The target is a zinc ribbon domain-containing protein from Chloroflexota.

Target sequence: MMHIRCQRCGWSFTLSQEAVAAALEEVEAQKARHYSLECPHCRKVIKVPVQELRRHRPLSPQPESPPETQDSQE

Starting antibody Fv, numbered sequentially along each chain: VH: EVQLVESGGGLVQPGGSLRLSCAASGFDISRYYMHWVRKAPGKGLEWVARINARSGSTRYADSVKGRFTISADTSKNTAYLQMNSLRAEDTAVYYCSRAMPGYVLLLDYWGQGTLVTVSS VL: DIQMTQSPSSLSASVGDRVTITCRASQDIDDNLAWYQEKPGKAPKLLIYSANTLESGVPSRFSGSRSGTDFTLTISSLQPEDFATYYCQQYDSSPKTFGQGTKVEIK

This is the structural model for those sequences.
């Protein structure tokens, strides 16, 4: 679990182990230095450095039911 | 070289449907957020929808939510916009675009656009 | 939603002129602002991001600056290929929003 606090509105939330693993796969494939996500409360974009994602990397990725992914039903 | 080519625009009556395609080359769409942005006549650019093509995560502008569906077929390296219940105010040039690596909202490459006209 | 107010809507200028376009955000967006160039029949092109960072391959006559929520695109010496429509875009918060555009025309 990775805890995140929005610097705009102060809202706190967590990324699951599955979300952290997925974010790492994206940023490593892109060769990016950070992962971006939207605050669930105020929609401000939050940048998470790749190093922070690595510090929370799961030891054994759990196969999550993909969020079927919000577009894959289409 | 990164290229995005939109297709599928045309003339359609109000209440009709149309499906736009965005064929990508020079990169793998499964690694990126893909976006649709539109420009109505006499108006500026308006964001429409985005998808993370790997996870399937989507978001929509309030103006199109419930009527438009963004999707991706990674085996064809193509994103789609299904537009249902079209209205006159949906008339626009529709652009496909890619988010810059590490970003969700900043766009680095765009297609040339495809025109959708919703008219009786 | 964050509104981006861009001015002027259009301007006429000669080759060699210094051109300034402004964009104001309705709230604080940090440096999360991009400038795009659009020409008829062509894809929009990213010029500047992070308020003042030039995208690779963009000529150094383009520059960006920020003062609070006011952002400026400057073309120091206008060239024939610079006649186009320019848009600012905030990427600080969803939904992303654009200014209404500034058309730069030949005088």
């Amino acid at each position: 679990m990775m805890h995140i606090r929005c610097q705009r509105c102060g809202w706190s939330f967590t990324l699951s182990q599955e979300a952290v693993a997925a974010a790492l796969e994206e940023v490593e494939a892109q060769k990016a230095r950070h992962y971006s996500l939207e605050c669930p409360h105020c929609r401000k974009v939050i940048k998470v450095p790749v190093q922070e994602l690595r510090r929370h990397r799961p030891l054994s990725p759990q196969p999550e039911s993909p969020p079927e992914t919000q577009d894959s039903q289409e | 070289e990164v290229q995005l080519v939109e297709s599928g625009g045309g003339l359609v009556q109000p209440g009709g449907s149309l499906r736009l395609s965005c064929a990508a080359s020079g990169f793998d769409i499964s690694r990126y957020y893909m976006h649709w942005v539109r420009k109505a006549p006499g108006k500026g650019l308006e964001w429409v929808a985005r998808i993370n093509a790997r996870s399937g995560s989507t978001r929509y502008a309030d103006s199109v939510k419930g009527r438009f569906t963004i999707s991706a077929d990674t085996s064809k390296n193509t994103a789609y916009l299904q537009m249902n219940s079209l209205r006159a105010e949906d008339t626009a040039v529709y652009y496909c675009s890619r988010a810059m690596p590490g970003y969700v909202l900043l766009l680095d490459y765009w297609g040339q656009g495809t025109l959708v006209t919703v008219s009786s | 939603d964050i509104q981006m107010t861009q001015s002027p809507s259009s301007l006429s200028a000669s080759v060699g002129d210094r051109v300034t376009i402004t964009c104001r955000a309705s709230q604080d967006i940090d440096d999360n602002l991009a400038w795009y160039q659009e020409k008829p029949g062509k894809a929009p092109k990213l010029l500047i991001y992070s308020a003042n960072t030039l995208e690779s391959g963009v000529p150094s006559r383009f520059s960006g600056s920020r003062s609070g929520t006011d952002f400026t695109l400057t073309i120091s010496s206008l060239q024939p290929e610079d006649f186009a429509t320019y848009y600012c875009q905030q990427y600080d918060s969803s939904p992303k929003t654009f200014g209404q555009g500034t058309k730069v025309e030949i005088k």

All the structures and binding outcomes here are computed predictions, not measurements.

The first mutant is VH Arg31Tyr, in CDR-H1. The arginine rests against target Ala29, and its backbone hydrogen-bonds to target Gln30. The prediction places the mutant above the starting design. Tyrosine keeps both contacts and also lies against target Glu25, so a broad ring probably covers this helix better than a flexible chain does. This mutant becomes the current lead.

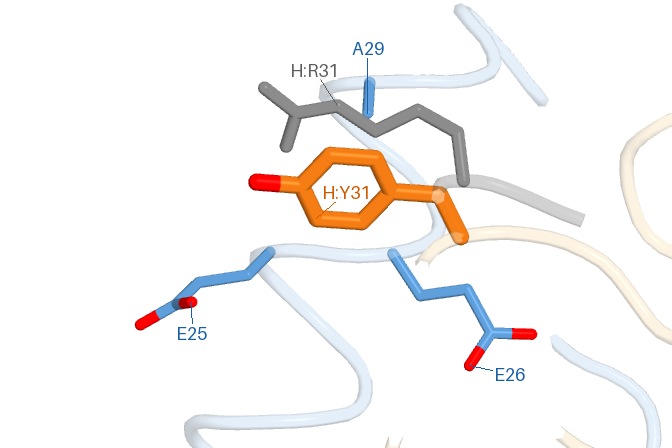
VH Arg31Tyr beside target Glu25, Glu26 and Ala29, with the old side chain gray, the new one orange and the target's residues blue. Throughout, dashed lines are the polar contacts of just the one model drawn; some don't hold up in repeat predictions, and the text doesn't count them.

Next is VH Tyr32Asn/VL Pro95Tyr. The CDR-H1 tyrosine packs against target Gln30, while the CDR-L3 proline only grazes target Arg43. Computationally, this pair binds less well than the current lead and is dropped. Asn32 hydrogen-bonds to Gln30 and Tyr95 leans on Arg43, but the bonds from VH Asn52 to target Glu26 and from the VH Gly102 backbone to Gln30 disappear. The new contacts may not repay those losses, though neither replacement can be blamed individually.

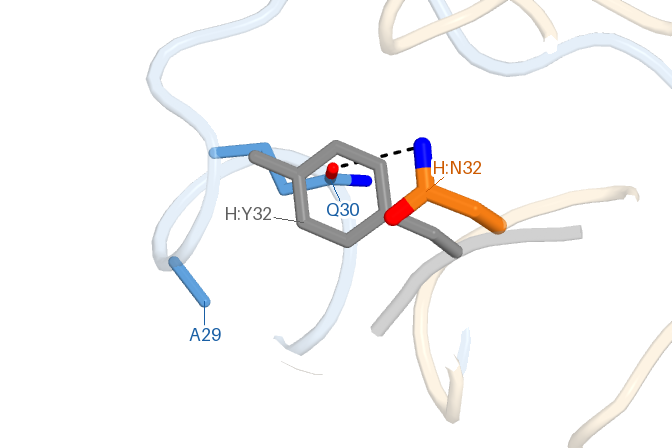
VH Tyr32Asn with target Ala29 and Gln30.

VL Asp28Glu/Asp92Thr changes two light-chain acids. Asp28, in CDR-L1, has a backbone hydrogen bond to target Arg8. Asp92, in CDR-L3, forms salt bridges with target Arg8 and Lys44 and pairs backbones with target Val45. The modelled interaction loses strength against the current lead. The pose shifts, Glu28 finds no stable partner, Thr92 just brushes target Glu64, and VL Asp30 loses its bridge to Lys44. Taking a negative charge away from this basic patch is a plausible cause, although the two replacements are not separated.

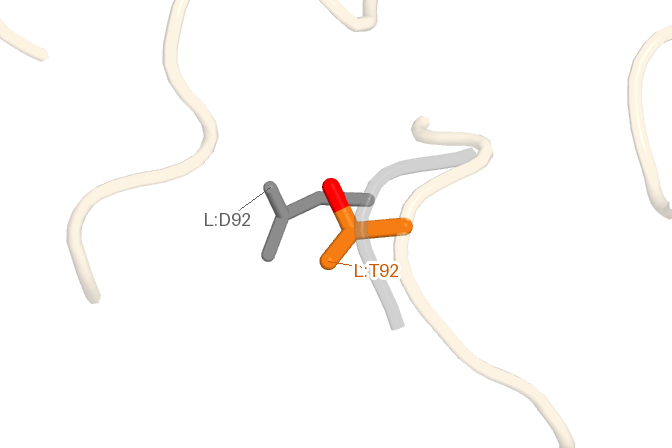
VL Asp92Thr, with the old binder laid onto the new pose and no target residue near enough to draw.

VH Leu106Ile alters a CDR-H3 residue that has no consistent contact with the target. This mutant is expected to lose affinity, so the leucine stays. Isoleucine makes no lasting contact either, yet VH Val104 comes off target Ser36 and VL Asp28 loses its bond to target Arg8. Direct contacts at 106 don't explain the result. Branching closer to the backbone may disturb the loop's shape.

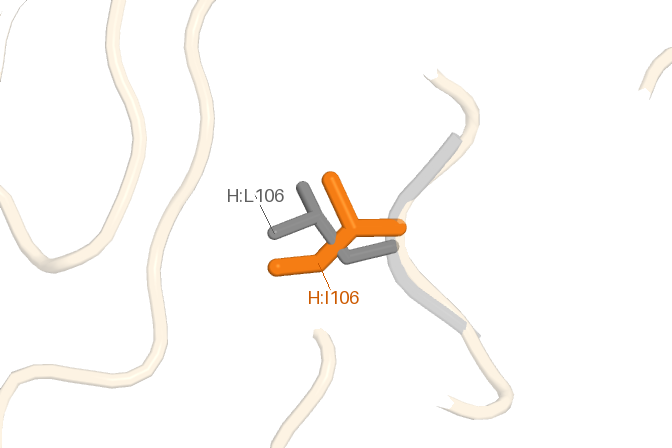
VH Leu106Ile, with no target residue close enough to show.

VH Tyr32Asn/Tyr103Asn replaces two rings, one against target Gln30 and the other, in CDR-H3, against target His34 and Lys47. In predicted binding, the current lead has a large advantage. Asn32 again hydrogen-bonds to Gln30, but Asn103 hardly reaches target Ser36, and the VH Gly102 backbone loses its bond to His34. The drop is larger than in the earlier Tyr32Asn pair, which suggests that the ring at 103 matters, though it is not removed alone here.

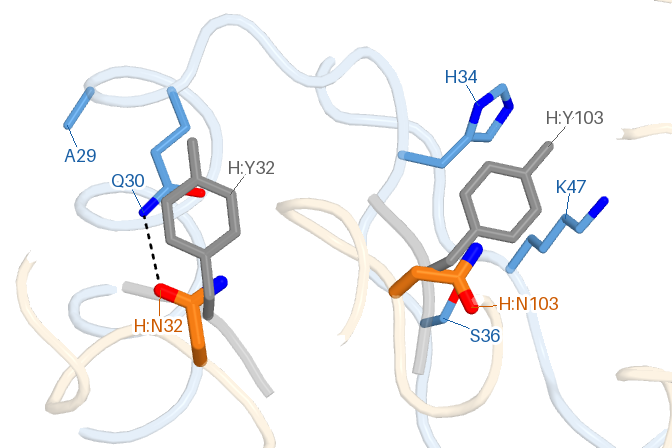
VH Tyr32Asn/Tyr103Asn among target Ala29, Gln30, His34, Ser36 and Lys47.

VH Tyr31Lys revisits the ring lying on target Glu25 and Ala29. The calculation puts it below the current lead. Lysine retains only the backbone bond to target Gln30 and forms no salt bridge with the nearby glutamates. VH Asn52 and Arg59 also lose their links to target Glu26 and Glu38, while new contacts appear with Asp71 and Glu74 in the target's tail. As with the original arginine, positive charge seems a poor substitute for a flat packing surface, and Tyr31 is retained.

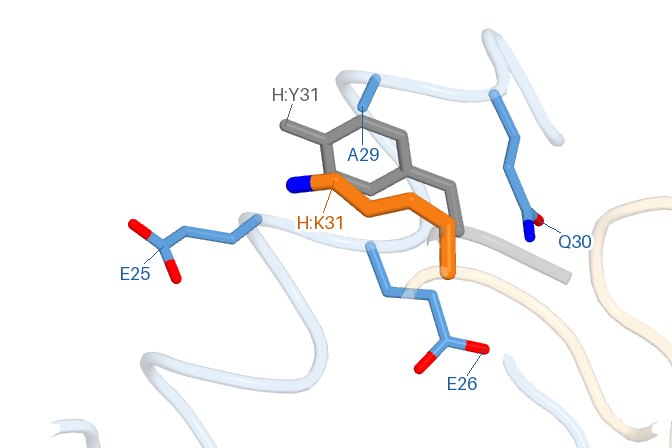
VH Tyr31Lys near target Glu25, Glu26, Ala29 and Gln30.

VH Gly102Arg puts a long side chain on a CDR-H3 residue whose backbone hydrogen-bonds to target Gln30, His34 and Ser36. In the model, it binds far less favorably than the current lead. No reliable pose emerges, so there are no new contacts to interpret. Glycine probably lets the loop approach the target's strand more closely than arginine can.

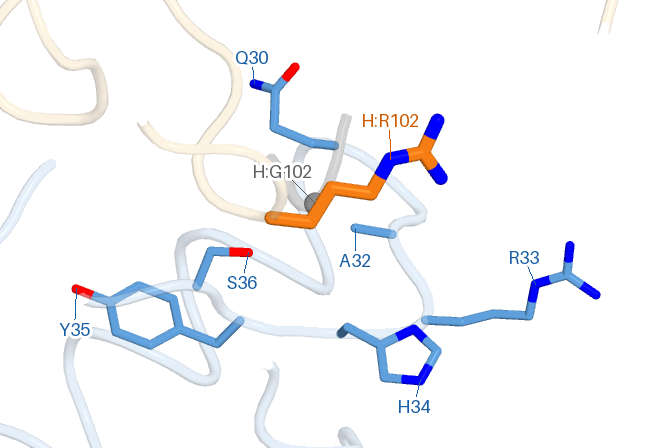
VH Gly102Arg with target Gln30 and the stretch from Ala32 to Ser36.

VH Gly102Ser tries a much smaller side chain in the same backbone network with target Gln30, His34 and Ser36. The predicted interaction is much weaker than the current lead's. Serine still bonds to His34 and Ser36, and VH Tyr33 picks up hydrogen bonds nearby, but the Gln30 bond goes and VH Tyr103 no longer packs on His34. Even a small side chain appears to unseat the loop, whether through crowding or by restricting backbone angles.

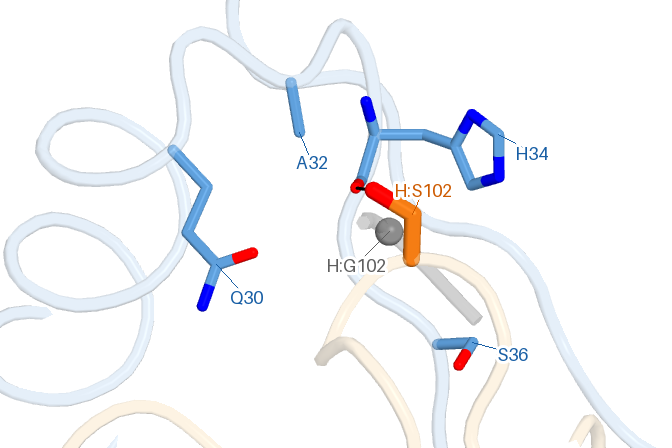
VH Gly102Ser beside target Gln30, Ala32, His34 and Ser36.

VH Gly102Tyr/VL Asp92Glu combines a ring at that glycine with a longer acid at the position bridging target Arg8 and Lys44. This mutant is predicted to lose a great deal of affinity, and the model cannot place it with confidence. The two single replacements at 102 make the tyrosine the likelier culprit, but this pair alone says little about Glu92. The current lead keeps its glycine.

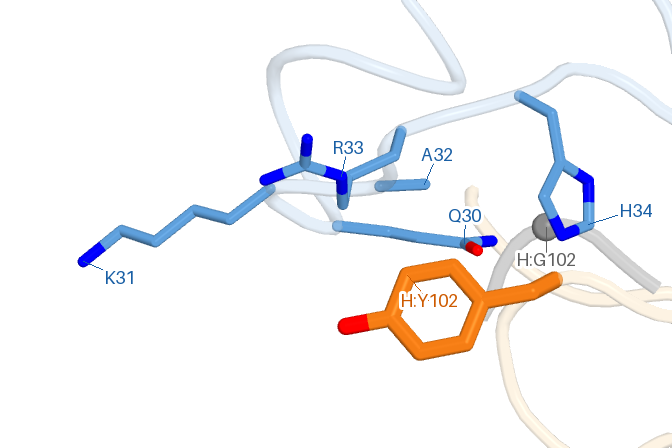
VH Gly102Tyr with the target segment from Gln30 to His34.

VH Asn52Lys changes a CDR-H2 residue that hydrogen-bonds to target Glu26. Here the computed binding advantage goes to the mutant. Lysine turns the contact into a salt bridge, and VH Tyr31 gains a hydrogen bond to target Glu25, although VL Ser93 loses one to target Arg8. Unlike the lysine tried at 31, this one actually pairs with a carboxylate on the acidic helix, which likely explains the gain. Lys52 joins Tyr31 in the current lead.

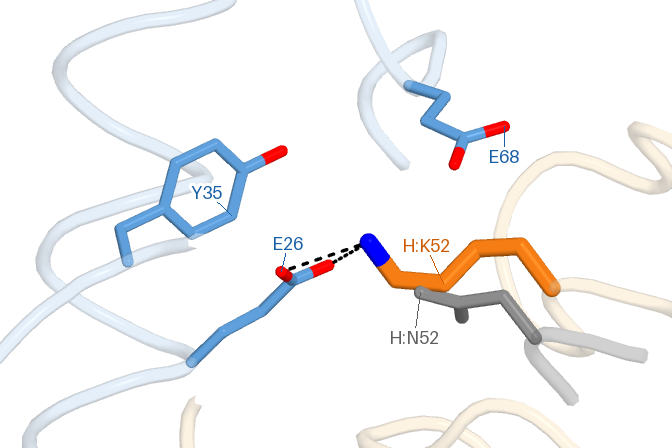
VH Asn52Lys with target Glu26, Tyr35 and Glu68.

VH Tyr31Phe removes the hydroxyl from a residue that now hydrogen-bonds to target Glu25 and packs along Glu25, Glu26 and Ala29. The prediction places it level with the current lead. Phenylalanine keeps all that packing and the backbone bond to target Gln30, losing only the hydroxyl's bond. Taken with the arginine and lysine results, this points to the ring as the useful part. The tie leaves Tyr31 in place.

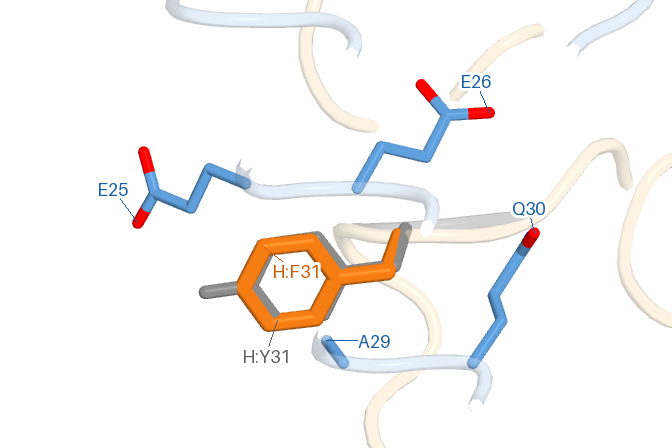
VH Tyr31Phe against target Glu25, Glu26, Ala29 and Gln30.

VH Ser57Leu enlarges a CDR-H2 residue with no regular target partner. Computationally, it binds comparably to the current lead and is not adopted. Leucine only skims target Asp71. Elsewhere, VH Gly102 gains a backbone pairing with target Ser36, while VH Val104 slips off target Glu38 and Val45. Position 57 seems too peripheral for extra hydrophobic bulk to help.

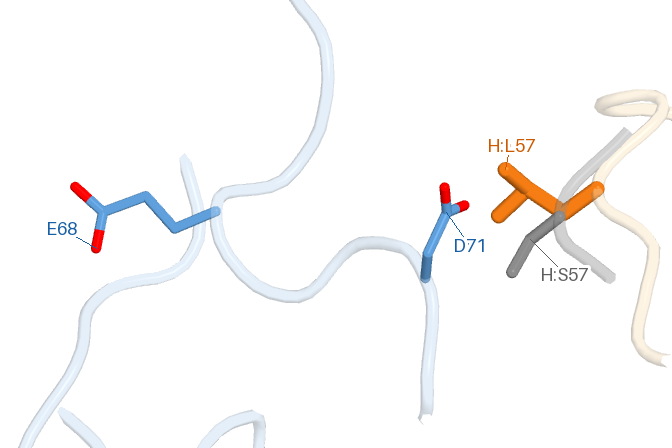
VH Ser57Leu near target Glu68 and Asp71.

VH Val104Ile/Leu107Ser makes two replacements in CDR-H3. Val104 packs against target Ser36, Glu38 and Val45, whereas Leu107 has no persistent target contact. The modelled interaction gains strength over the current lead. Ile104 sits on Ser36 and Leu37, and Ser107 remains out of contact. Along the loop, VH Pro101 reaches target Ala32, Gly102 pairs backbones with Ser36, and Tyr103 hydrogen-bonds to target Lys47, although VH Tyr31 lets go of target Glu25. The loop may be seating better on the strands, through the larger side chain, an indirect effect of the serine, or both. The two replacements are carried forward together.

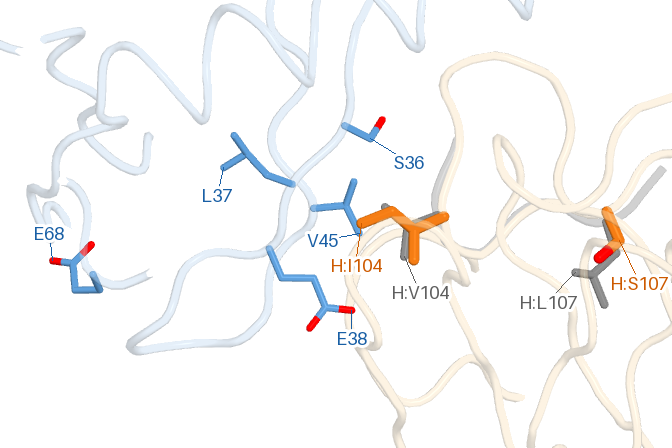
VH Val104Ile/Leu107Ser with target Ser36, Leu37, Glu38 and Val45.

VL Asp92Tyr/Ser94Lys reworks CDR-L3. Asp92 bridges target Arg8 and Lys44, while Ser94 hydrogen-bonds to target Glu38 and lies against target Arg43, pairing with its backbone. The mutant is expected to lose affinity and is set aside. Tyr92 packs on both basic residues but cannot form salt bridges. Lys94 does bridge to Glu38, at the cost of putting a positive charge beside Arg43. VL Asp28 and Asp30 also lose their links to Arg8 and Lys44. Together, the replacements probably make the loop too positive for this patch.

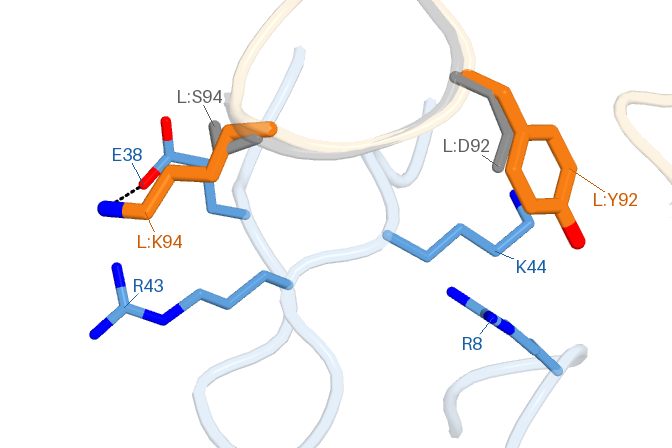
VL Asp92Tyr/Ser94Lys among target Arg8, Glu38, Arg43 and Lys44.

VH Tyr103Phe trims the residue that packs against target His34 and Lys47 and hydrogen-bonds to the latter. Predicted binding is a tie, so the current lead keeps tyrosine. Phenylalanine preserves both packing contacts without the hydrogen bond, and the bridge from VH Arg59 to target Glu38 drops out. Set beside the large loss in the pair containing Asn103, this suggests that the ring matters more than its hydroxyl.

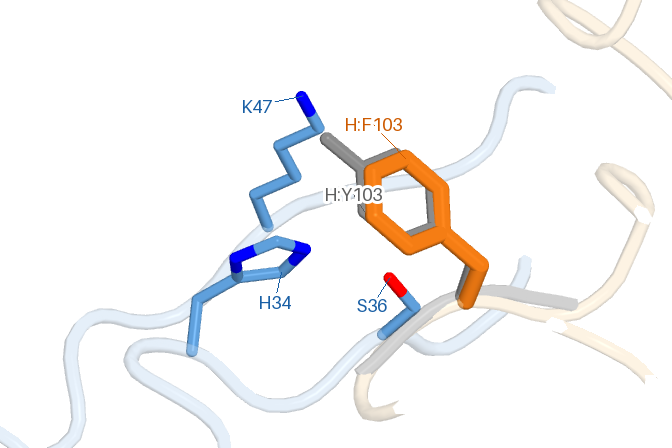
VH Tyr103Phe with target His34, Ser36 and Lys47.

VL Asp92Glu, now on its own, lengthens the acid that bridges target Arg8 and Lys44. The calculation ranks it about even with the current lead, and Asp92 stays. Glutamate holds Lys44 and the backbone pairing with target Val45, though its Arg8 bridge and the VL Asp30 bridge to Lys44 are missing. Keeping the charge appears more important than the exact length. This also supports Gly102Tyr as the main problem in the earlier pair.

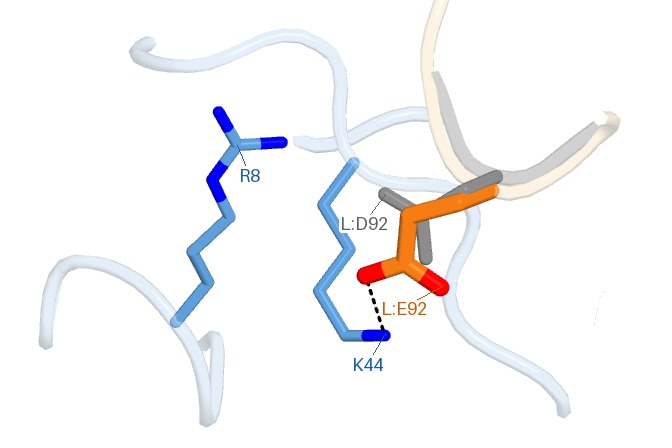
VL Asp92Glu beside target Arg8 and Lys44.

VH Arg50Lys swaps the CDR-H2 base that forms a salt bridge with target Glu38. The modelled binding is comparable to the current lead's. Lysine makes the same bridge, so either positive side chain seems adequate, and Arg50 is kept.

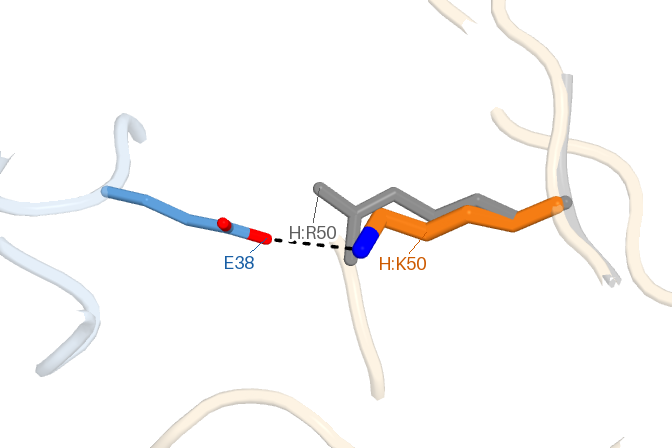
VH Arg50Lys with target Glu38.

The best design overall carries VH Arg31Tyr/Asn52Lys/Val104Ile/Leu107Ser and an unchanged VL. It is predicted to bind far better than the starting design, with a confidently modelled interface.

Final sequence: VH: EVQLVESGGGLVQPGGSLRLSCAASGFDISYYYMHWVRKAPGKGLEWVARIKARSGSTRYADSVKGRFTISADTSKNTAYLQMNSLRAEDTAVYYCSRAMPGYILLSDYWGQGTLVTVSS VL: DIQMTQSPSSLSASVGDRVTITCRASQDIDDNLAWYQEKPGKAPKLLIYSANTLESGVPSRFSGSRSGTDFTLTISSLQPEDFATYYCQQYDSSPKTFGQGTKVEIK

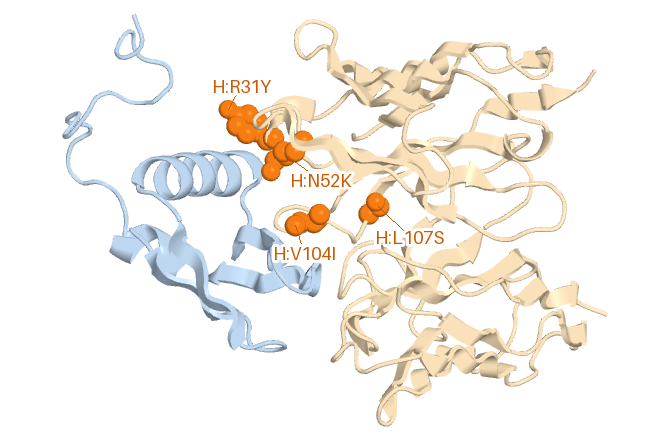
The whole final complex, with the target pale blue, the binder pale orange and the side chains that differ from the start as orange spheres.

On the target's helix, the predictions favor an aromatic ring at VH 31, either tyrosine or phenylalanine, and a lysine at VH 52 to pair with target Glu26. VH Tyr32 covers target Gln30, and VH Arg54 bridges to target Glu25. Target Glu38 is met by positive charges at VH 50 and 59, with arginine or lysine serving at 50.

Against the target's strands, the clearest preference is for glycine at VH 102, followed by a ring at 103 over target His34 and Lys47. Aliphatic side chains at VH 104 and 105 cover target Ser36, Leu37 and Val45, with Ile104 favored in combination with Ser107. For target Arg8 and Lys44, the models favor an acidic light chain, with Asp30 and either aspartate or glutamate at VL 92, while Ser94 fits beside target Arg43.

The predictions argue against any of the side chains tried at VH 102, against lysine at VH 31, and against isoleucine at VH 106, even though that position has no steady target contact. With less certainty, since these come from paired replacements, they also disfavor shrinking the rings at VH 32 and 103, neutralizing VL 92, and placing a positive charge at VL 94.